Biochemist: The target is a tautomerase-like protein from Pseudonocardia, and the binder is a 92-residue helical miniprotein. Everything we say about structure and binding here is computed, not measured, so none of it should be read as experimental findings.
The target sequence is MGADPVMVVVRVKAPADVDPYTLEAELTRAICARPMTAELVLLPSWRRRSEGGLRRHDFVALLCAARTRSPSELTRAAEKIMGKAVRKRFGVAASAKVRPARSPEEIDAFWCSLRGTPCRL
The starting binder is HKYFYLSDKFIEMLAKFIAKADKEILIRIINNLNLQAHLKIKNKKVKKEVDKKVAEYIEKLRKVDSPEGKYEVVKEFLEELRKLYEKDARLQ

Backbone model:
């Protein structure tokens, strides 16, 4: 039995021409090369223009590791792994930031955003 | 030595988390889980069993519309996937 799973928000900046599903796959590969598991869900970006040739991609993820870790240890490990992977594959300007979800309400808001439906009728 | 597989807690949290998603997103998540399984599972026959379960559960998801139904289908899939991870481990 591994550590308790942690819900996290992942923000990746990558070159504007990178396919977000290719990005999702690279993040998955990087995490799974470790004794870790992650399931990522790509969130809609608000169709923002590229900033300095980079585009932001947001994910919500459920992280778990083989040994018990604090949420901050797990998120920092995931951030390091994902950051290294995106820089290696997509260039030194690419980056990943990972933080724990702030609340269950933040997670629910992501789902409302994905469906294009307000969190209320 | 001790690697985690899909624990009961992980399965419960993941299924609850993604059951709110529409089917298009759920299918993408199941395909990502297939990718993870192919990276972690060593036995080639077990990898093929995963492919079969993925196809089966994508079809089950196409027939379900309610969040409750999505939760049940996803939870069942994750439990089946765990059995396949356990099978691969025994065959090592």
């Amino acid at each position: 039995m591994g550590a308790d799973p942690v819900m996290v928000v992942v923000r990746v900046k990558a070159p504007a021409d990178v396919d977000p599903y290719t990005l999702e796959a690279e993040l998955t590969r990087a995490i799974c090369a470790r004794p870790m598991t992650a399931e990522l869900v790509l969130l809609p970006s608000w169709r923002r223009r590229s900033e300095g040739g980079l585009r932001r991609h947001d994910f919500v993820a459920l992280l778990c590791a083989a040994r018990t870790r604090s949420p901050s240890e797990l998120t920092r490990a995931a951030e390091k792994i994902m950051g290294k992977a995106v820089r290696k594959r997509f260039g030194v300007a690419a980056s990943a930031k990972v933080r724990p979800a702030r609340s269950p309400e933040e997670i629910d808001a992501f789902w409302c955003s994905l469906r294009g439906t307000p969190c209320r009728l | 030595h001790k690697y985690f597989y899909l624990s009961d807690k992980f399965i419960e949290m993941l299924a609850k988390f993604i059951a709110k998603a529409d089917k298009e997103i759920l299918i993408r998540i199941i395909n990502n889980l297939n990718l993870q399984a192919h990276l972690k599972i060593k036995n080639k026959k077990v990898k093929k069993e995963v492919d079969k379960k993925v196809a089966e559960y994508i079809e089950k998801l196409r027939k379900v519309d309610s969040p409750e139904g999505k939760y049940e289908v996803v939870k069942e899939f994750l439990e089946e996937l765990r059995k396949l991870y356990e099978k691969d481990a025994r065959l090592q």
How does that starting design sit on the target?

Structural biologist: In the model, two binder helices do most of the work. Helix 1 lays F10, M13, L14 and F17 over a greasy area that includes the target's P5, M7, L62, I107 and W111, while K9 pairs with the target's D4. Helix 2 runs past the target's Y21, T28, R29 and C32, with R28, Q36, L39 and K40 facing them. F4, in the loop before helix 1, covers the target's P35 to T37 and C64 to A66.

Biochemist: The first step is a single change on helix 2, R28→K. R28 hydrogen-bonds to the target's Y21 and lies against its ring. Lysine keeps the positive charge, so does the template tolerate it?

Structural biologist: No, predicted binding is much weaker, and the template stays as it is. The model can't place the variant with confidence, so there are no new contacts to read. Perhaps lysine's narrow amine is a poorer partner for the target's tyrosine than arginine's broad, flat head group.

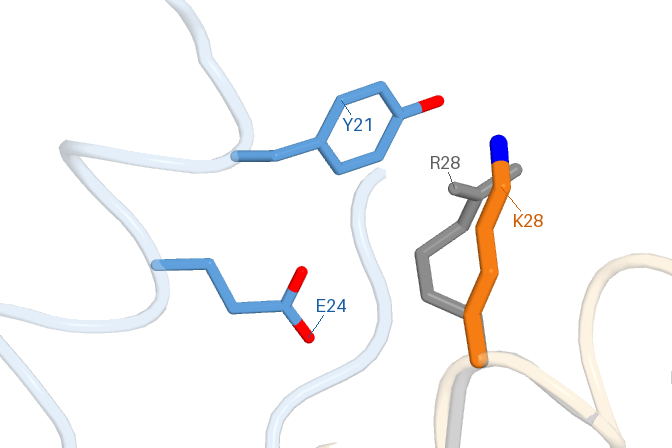
Close-up of R28→K, with the old side chain in gray, the new one in orange and the target's Y21 and E24 in blue; the variant is laid onto the earlier design's pose. Here and below, any dashes link polar atoms that lie close in one sampled model; the text follows the consensus of the predictions, so the two can differ.

Biochemist: The next step pairs F4→P in the first loop with I25→Y near the start of helix 2. F4 has the broad contacts you listed, and I25 touches only the target's L114. What happens?

Structural biologist: Predicted binding is stronger, and both changes enter the template. P4 keeps only the target's A66. Y25 gains more: its side chain hydrogen-bonds to the target's backbone at L42 and reaches L43, W111 and L114. The tyrosine's added contacts may outweigh the phenylalanine's lost ones, but the two changes are never separated.

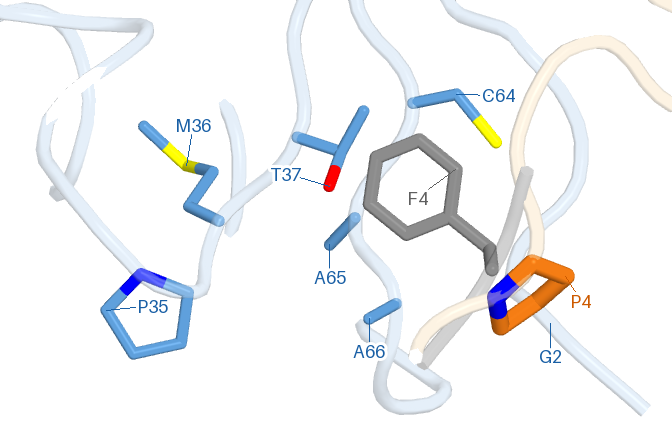
Close-up of F4→P with the target's G2, P35, M36, T37, C64, A65 and A66.

Biochemist: Now three changes together: F10→N and F17→W on helix 1, and I29→W on helix 2. F10 touches the target's P5, E39, L62 and C64. F17 meets M7, L43, V60, I107 and W111, and I29 meets V41. Does more aromatic bulk help?

Structural biologist: The trio is computed to be strongly unfavorable, so the template is kept. N10 holds on to the target's P5 alone, W17 to M7 alone, and W29 still touches V41. A polar asparagine is a poor match for the greasy surface under F10, and the larger tryptophan seems not to fit where F17 sat. How much each change costs is unknown.

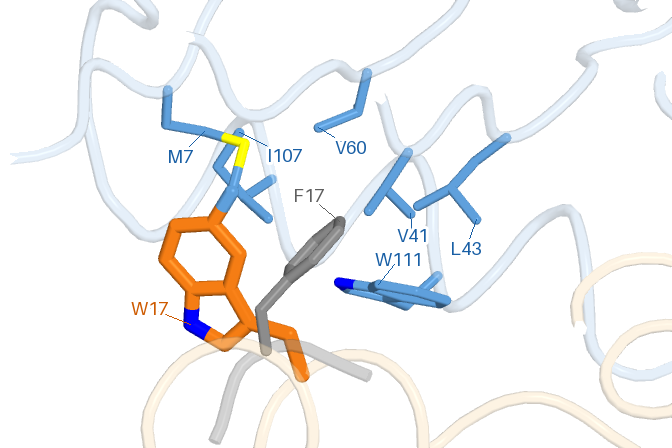
Close-up of F17→W with the target's M7, V41, L43, V60, I107 and W111.

Biochemist: Another trio: L6→I in the first loop, plus I29→D and Q36→E on helix 2. L6 touches the target's E39, and I29 touches V41. Q36 lies against T28, C32 and E39 and hydrogen-bonds to the target's backbone at L40. Can the interface take two new acids?

Structural biologist: Apparently not: predicted binding drops sharply, and the template doesn't change. No reliable placement comes out of the model, so the new contacts can't be described. One likely problem is charge, since E36 would sit near the target's own acidic E39, but the three effects can't be told apart.

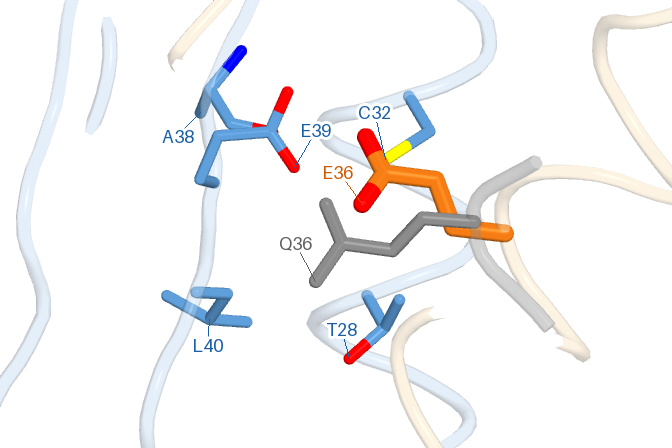
Close-up of Q36→E with the target's T28, C32, A38, E39 and L40, the variant laid onto the earlier design's pose.

Biochemist: This step moves to the edge, with Y3→W near the start of the chain and I18→S at the end of helix 1. Y3 rests on the target's A66, and I18 makes only marginal contact with V41 and W111. Is there much to lose?

Structural biologist: Enough that predicted binding is weaker, and neither change is kept. W3 and S18 both end up without lasting contact. Elsewhere, the binder's L14 loses the target's V41 and F17 loses L43, though D22 picks up R115. Swapping a greasy isoleucine for a polar serine beside this hydrophobic area may contribute, but the pair isn't resolved.

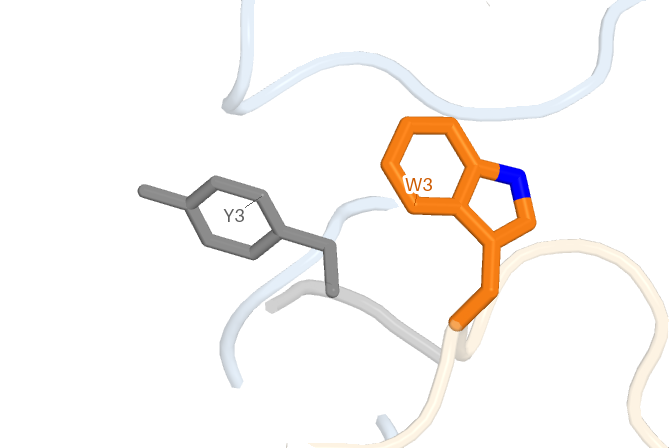
Close-up of Y3→W, the old binder laid onto the new pose, with no target residue close enough to be drawn.

Biochemist: A single change next, K9→S on helix 1. K9 forms a salt bridge with the target's D4 and also lies against P5. How much does the template depend on it?

Structural biologist: Noticeably. The change is computed to be unfavorable, so K9 stays. S9 has only a faint touch on the target's P5 and nothing on D4. Because this change stands alone, the loss belongs to it, and the likely reason is simple: serine is short and uncharged, so it can't replace the salt bridge.

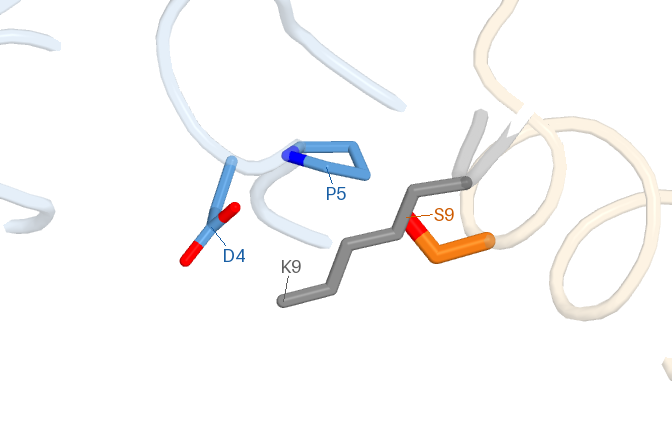
Close-up of K9→S with the target's D4 and P5.

Biochemist: Back to position 25 on helix 2, with Y25→Q alone. The tyrosine hydrogen-bonds to the target's backbone at L42 and covers L43, W111 and L114. What does glutamine do there?

Structural biologist: It makes predicted binding stronger, and Q25 joins the template. The contact list alone would not suggest that: Q25 keeps only the target's L43, and the binder's K40 loses a hydrogen bond to the target's backbone at A38. The contacts don't explain the gain, and I'd leave it there.

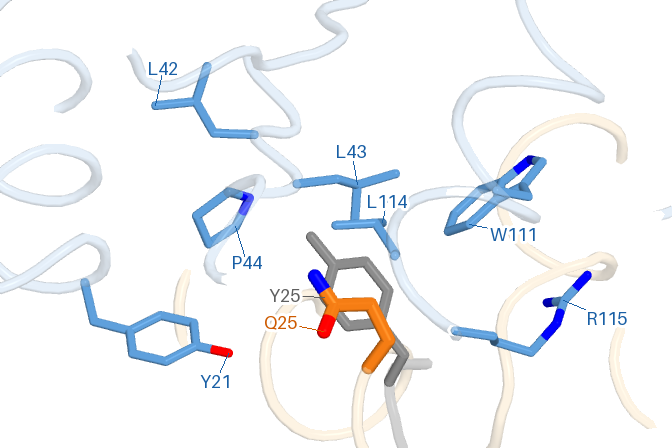
Close-up of Y25→Q with the target's Y21, L42, L43, P44, W111, L114 and R115.

Biochemist: Further along helix 2, L39→N is tried alone. L39 packs against the target's R29 and C32. Could a polar residue do as well beside that arginine?

Structural biologist: Not according to the model, where binding comes out weaker and L39 remains. N39 has a slight contact with the target's C32 and none with R29. Asparagine is smaller and more polar than leucine, so it probably gives up hydrophobic packing without finding a polar partner in return.

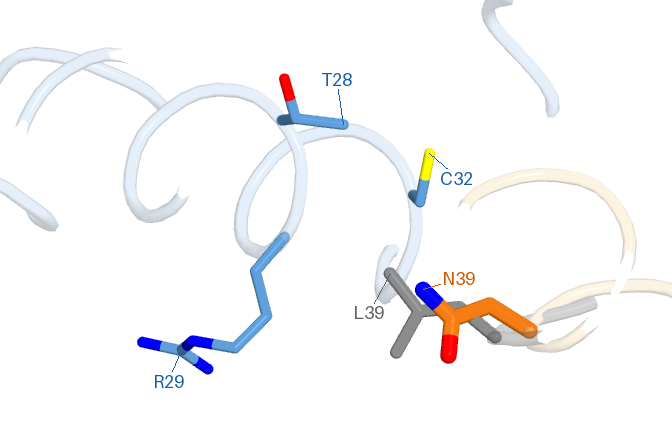
Close-up of L39→N with the target's T28, R29 and C32.

Biochemist: Two conservative swaps come together here: K9→R on helix 1 and R28→K on helix 2. K9 has its salt bridge with the target's D4 and its contact with P5, while R28 has its hydrogen bond and packing with Y21. Every charge is kept. Is that enough?

Structural biologist: It isn't. The pair is predicted to bind much more weakly, and the template carries on unchanged. Again the model gives no trustworthy placement. R28→K was already strongly unfavorable alone in the starting design, so it's a reasonable suspect. Whether arginine at position 9 helps or hurts remains open.

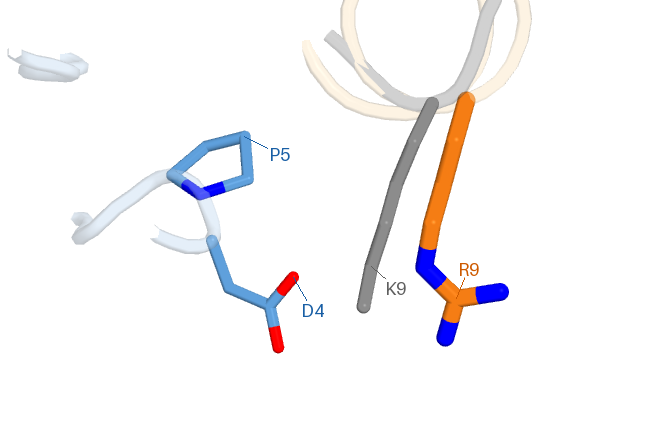
Close-up of K9→R with the target's D4 and P5, the variant laid onto the earlier design's pose.

Biochemist: Position 28 again, now R28→Y, together with P4→N in the first loop. P4 has only a marginal contact with the target's M1, and R28 still bonds to and covers Y21. Would an aromatic ring pair better with that tyrosine?

Structural biologist: It finds plenty of contacts, yet predicted binding is far weaker, and both changes are dropped. Y28 touches the target's Y21, E24, L43, C119 and L121 and hydrogen-bonds to E24. N4 touches nothing steadily, and the binder's K20 loses its backbone hydrogen bond to R115. The positive charge at position 28 is gone, which may matter, but the pair can't be split. More contacts don't guarantee a better prediction.

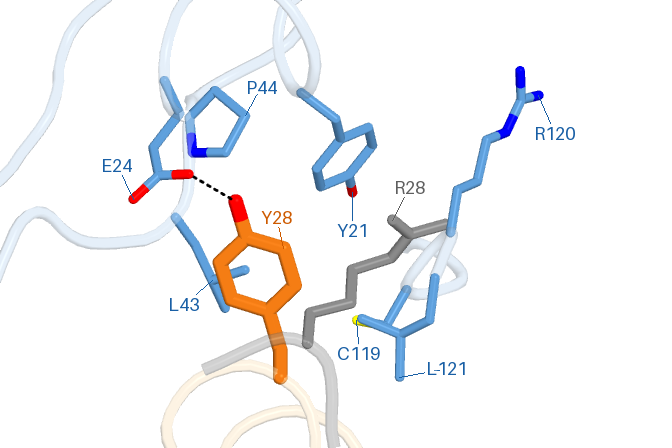
Close-up of R28→Y with the target's Y21, E24, L43, P44, C119, R120 and L121.

Biochemist: K16→M, on helix 1, is a single change at a residue with no steady contact with the target. Does it register at all?

Structural biologist: Hardly. Predicted binding is about the same, and the template keeps K16. M16 has no steady contact either, which fits a position that takes little part in the interface.

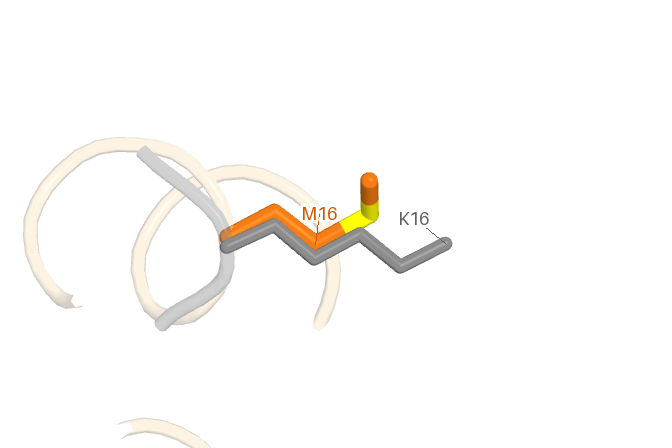
Close-up of K16→M, with no target residue close enough to be drawn.

Biochemist: Three helix 2 changes now: R28→K, L39→A and K40→Y. R28 holds the target's Y21, L39 packs on R29 and C32, and K40 touches C32 and forms a salt bridge with E39. What does the model say?

Structural biologist: Binding is predicted to be much weaker, so all three are discarded. K28 actually keeps both its hydrogen bond and its packing with the target's Y21. A39 loses steady contact, and Y40 stays on C32, gaining a hydrogen bond to its backbone but losing the salt bridge with E39. Alanine is probably too small to replace leucine's packing, though the shares of blame are unknown.

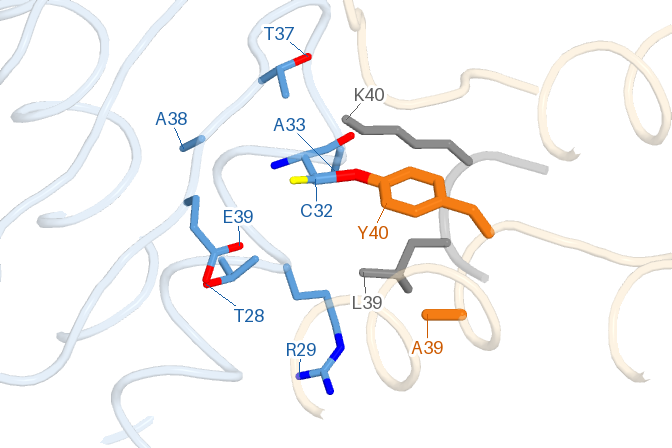
Close-up of K40→Y and L39→A with the target's T28, R29, C32, A33, T37, A38 and E39.

Biochemist: A21→G, in the loop between helices 1 and 2, removes a single methyl group. A21 sits against the target's W111. Does the template miss it?

Structural biologist: Not visibly. The prediction is essentially level, and A21 is retained. G21 only grazes the target's W111, so that small contact seems to carry little weight.

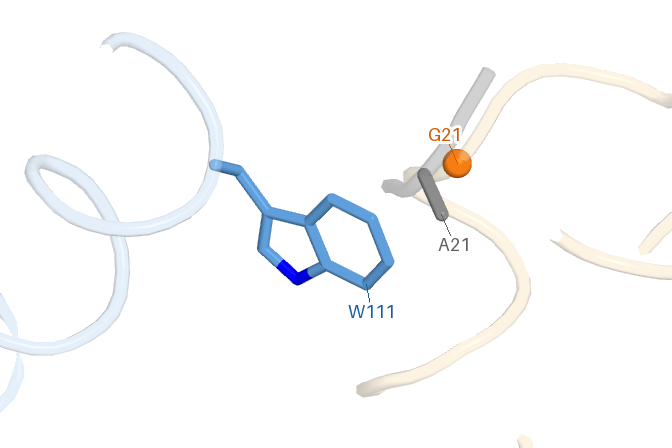
Close-up of A21→G with the target's W111.

Biochemist: This step combines P4→V and S7→A in the first loop with K40→F on helix 2. P4 grazes the target's M1, S7 touches nothing steadily, and K40 has C32 and its salt bridge with E39. Is a greasier set an improvement?

Structural biologist: The opposite: the set is computed to be strongly unfavorable, and the template stands. V4 grazes the target's E39, A7 remains free of contact, and F40 keeps C32 but not the salt bridge. An uncharged phenylalanine can't pair with the target's glutamate, which may be part of the cost.

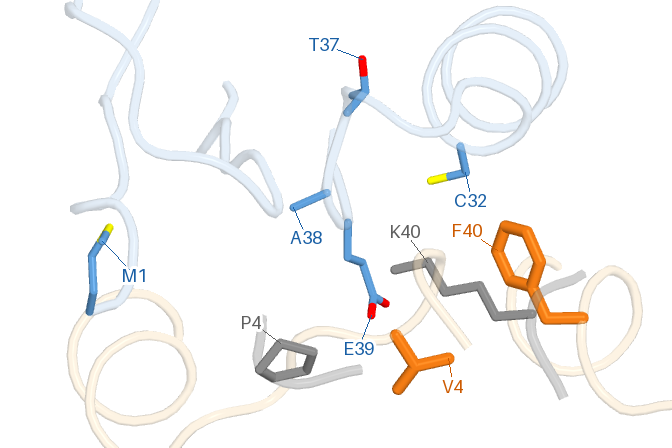
Close-up of K40→F and P4→V with the target's M1, C32, T37, A38 and E39.

Biochemist: Next come F17→M on helix 1, L39→I on helix 2 and E79→L on helix 4. F17 touches the target's M7, V41, L43, V60, I107 and W111, and its backbone hydrogen-bonds to W111. L39 has R29 and C32, and E79 is away from the target. Where does this land?

Structural biologist: Predicted binding is stronger, and all three changes become part of the template. M17 keeps the target's M7, V60 and I107, adds A61 and L62, and retains the backbone hydrogen bond to W111. I39 holds the same two residues as before, and L79 still touches nothing. Flexible methionine may settle well on this greasy surface, but the gain belongs to the trio.

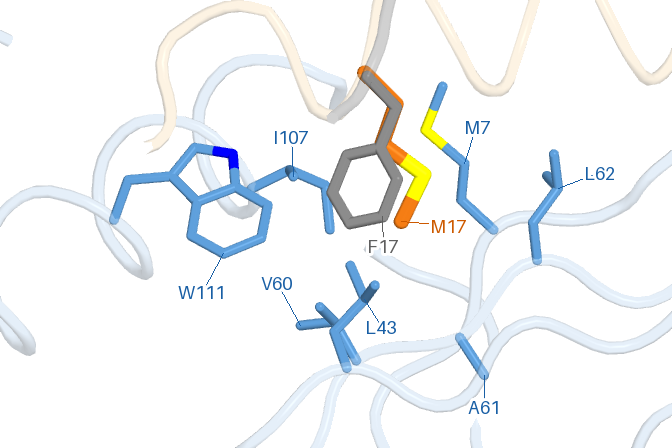
Close-up of F17→M with the target's M7, L43, V60, A61, L62, I107 and W111.

Biochemist: On helix 2, N32→I and L35→K come as a pair. N32 hydrogen-bonds to the target's T28, and L35 packs on A25 and T28. One position turns greasy and the other charged. Does that trade work?

Structural biologist: It costs a great deal: predicted binding is far weaker, and the template is left alone. I32 moves to the target's E24 and loses the hydrogen bond, while K35 only skims A25. The binder's M17 also loses V60 and A61. The likely mismatch is one of polarity at both positions, though neither is tested separately.

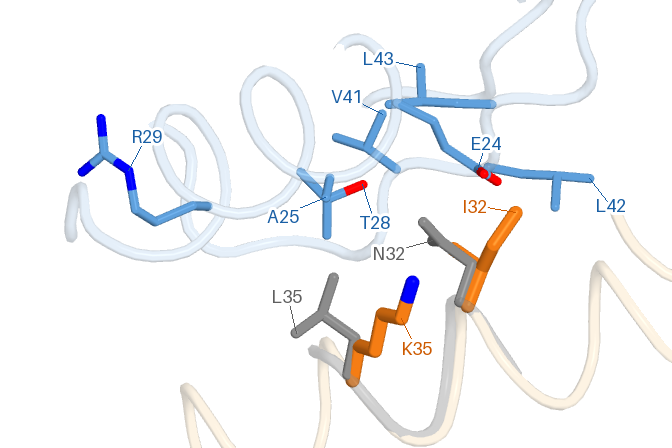
Close-up of N32→I and L35→K with the target's E24, A25, T28, R29, V41, L42 and L43.

Biochemist: Y3→N near the start of the chain now joins R28→K on helix 2. Y3 has no steady contact in this template, and R28 packs on the target's Y21 and P44. Does lysine fare any better in this setting?

Structural biologist: It doesn't rescue the pair; predicted binding is weaker, and the template is unchanged. K28 hydrogen-bonds to the target's Y21 and packs on it but loses P44, N3 touches nothing steadily, and the binder's M17 loses I107. These shifts are modest and don't clearly explain the result.

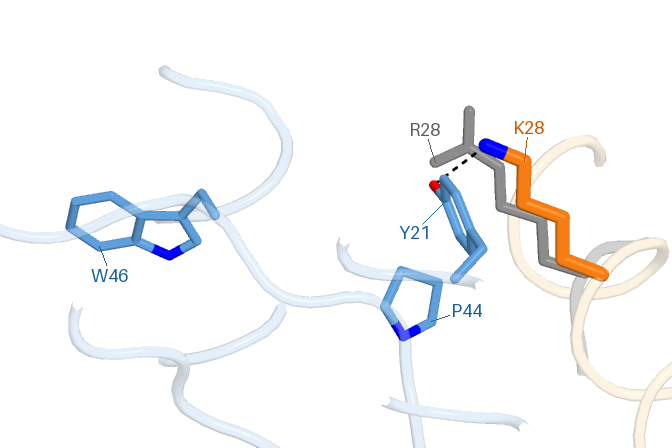
Close-up of R28→K with the target's Y21, P44 and W46.

Biochemist: So which design ends up as the overall best?

Structural biologist: The one formed when F17→M, L39→I and E79→L joined the earlier F4→P and the glutamine at position 25. It is predicted to bind far more strongly than the starting design, with a confidently modelled interface.
The final binder is HKYPYLSDKFIEMLAKMIAKADKEQLIRIINNLNLQAHIKIKNKKVKKEVDKKVAEYIEKLRKVDSPEGKYEVVKEFLLELRKLYEKDARLQ

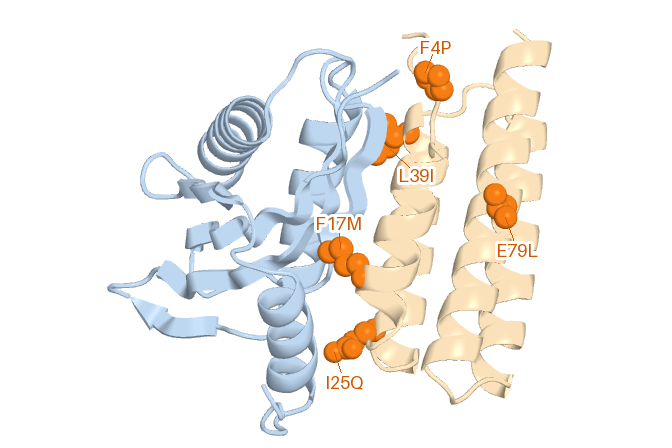
The whole final complex, with the target in pale blue, the binder in pale orange and the side chains that differ from the start as orange spheres.

Biochemist: What, then, does this target want from a binder?

Structural biologist: The predictions favor a greasy face on helix 1. F10, M13, L14 and M17 cover the target's P5, M7, V60, L62 and I107; M17 came in with a favorable trio, while tryptophan there was part of an unfavorable one. At the edge of that face, position 9 needs a positive charge for the target's D4. Lysine serves, serine alone is worse, and arginine is unresolved.

On helix 2, arginine at position 28 is the clearest preference. Lysine is unfavorable alone and in every combination tried, even when it still reaches the target's Y21. Glutamine beats tyrosine at position 25, for reasons the contacts don't show. Position 39 wants a branched, greasy side chain against the target's R29 and C32: asparagine alone is worse, and alanine appears only in a losing set.

Biochemist: And what should a designer avoid?

Structural biologist: With less certainty, because the changes came in groups, I'd avoid acids at positions 29 and 36, a charge at 35, a greasy residue at 32, and an aromatic in place of K40. Positions 16 and 21 matter little in the changes tried. Above all, don't judge a change by its number of contacts: Y28 gained many in a much weaker pair, while Q25 lost several and was still predicted to be better.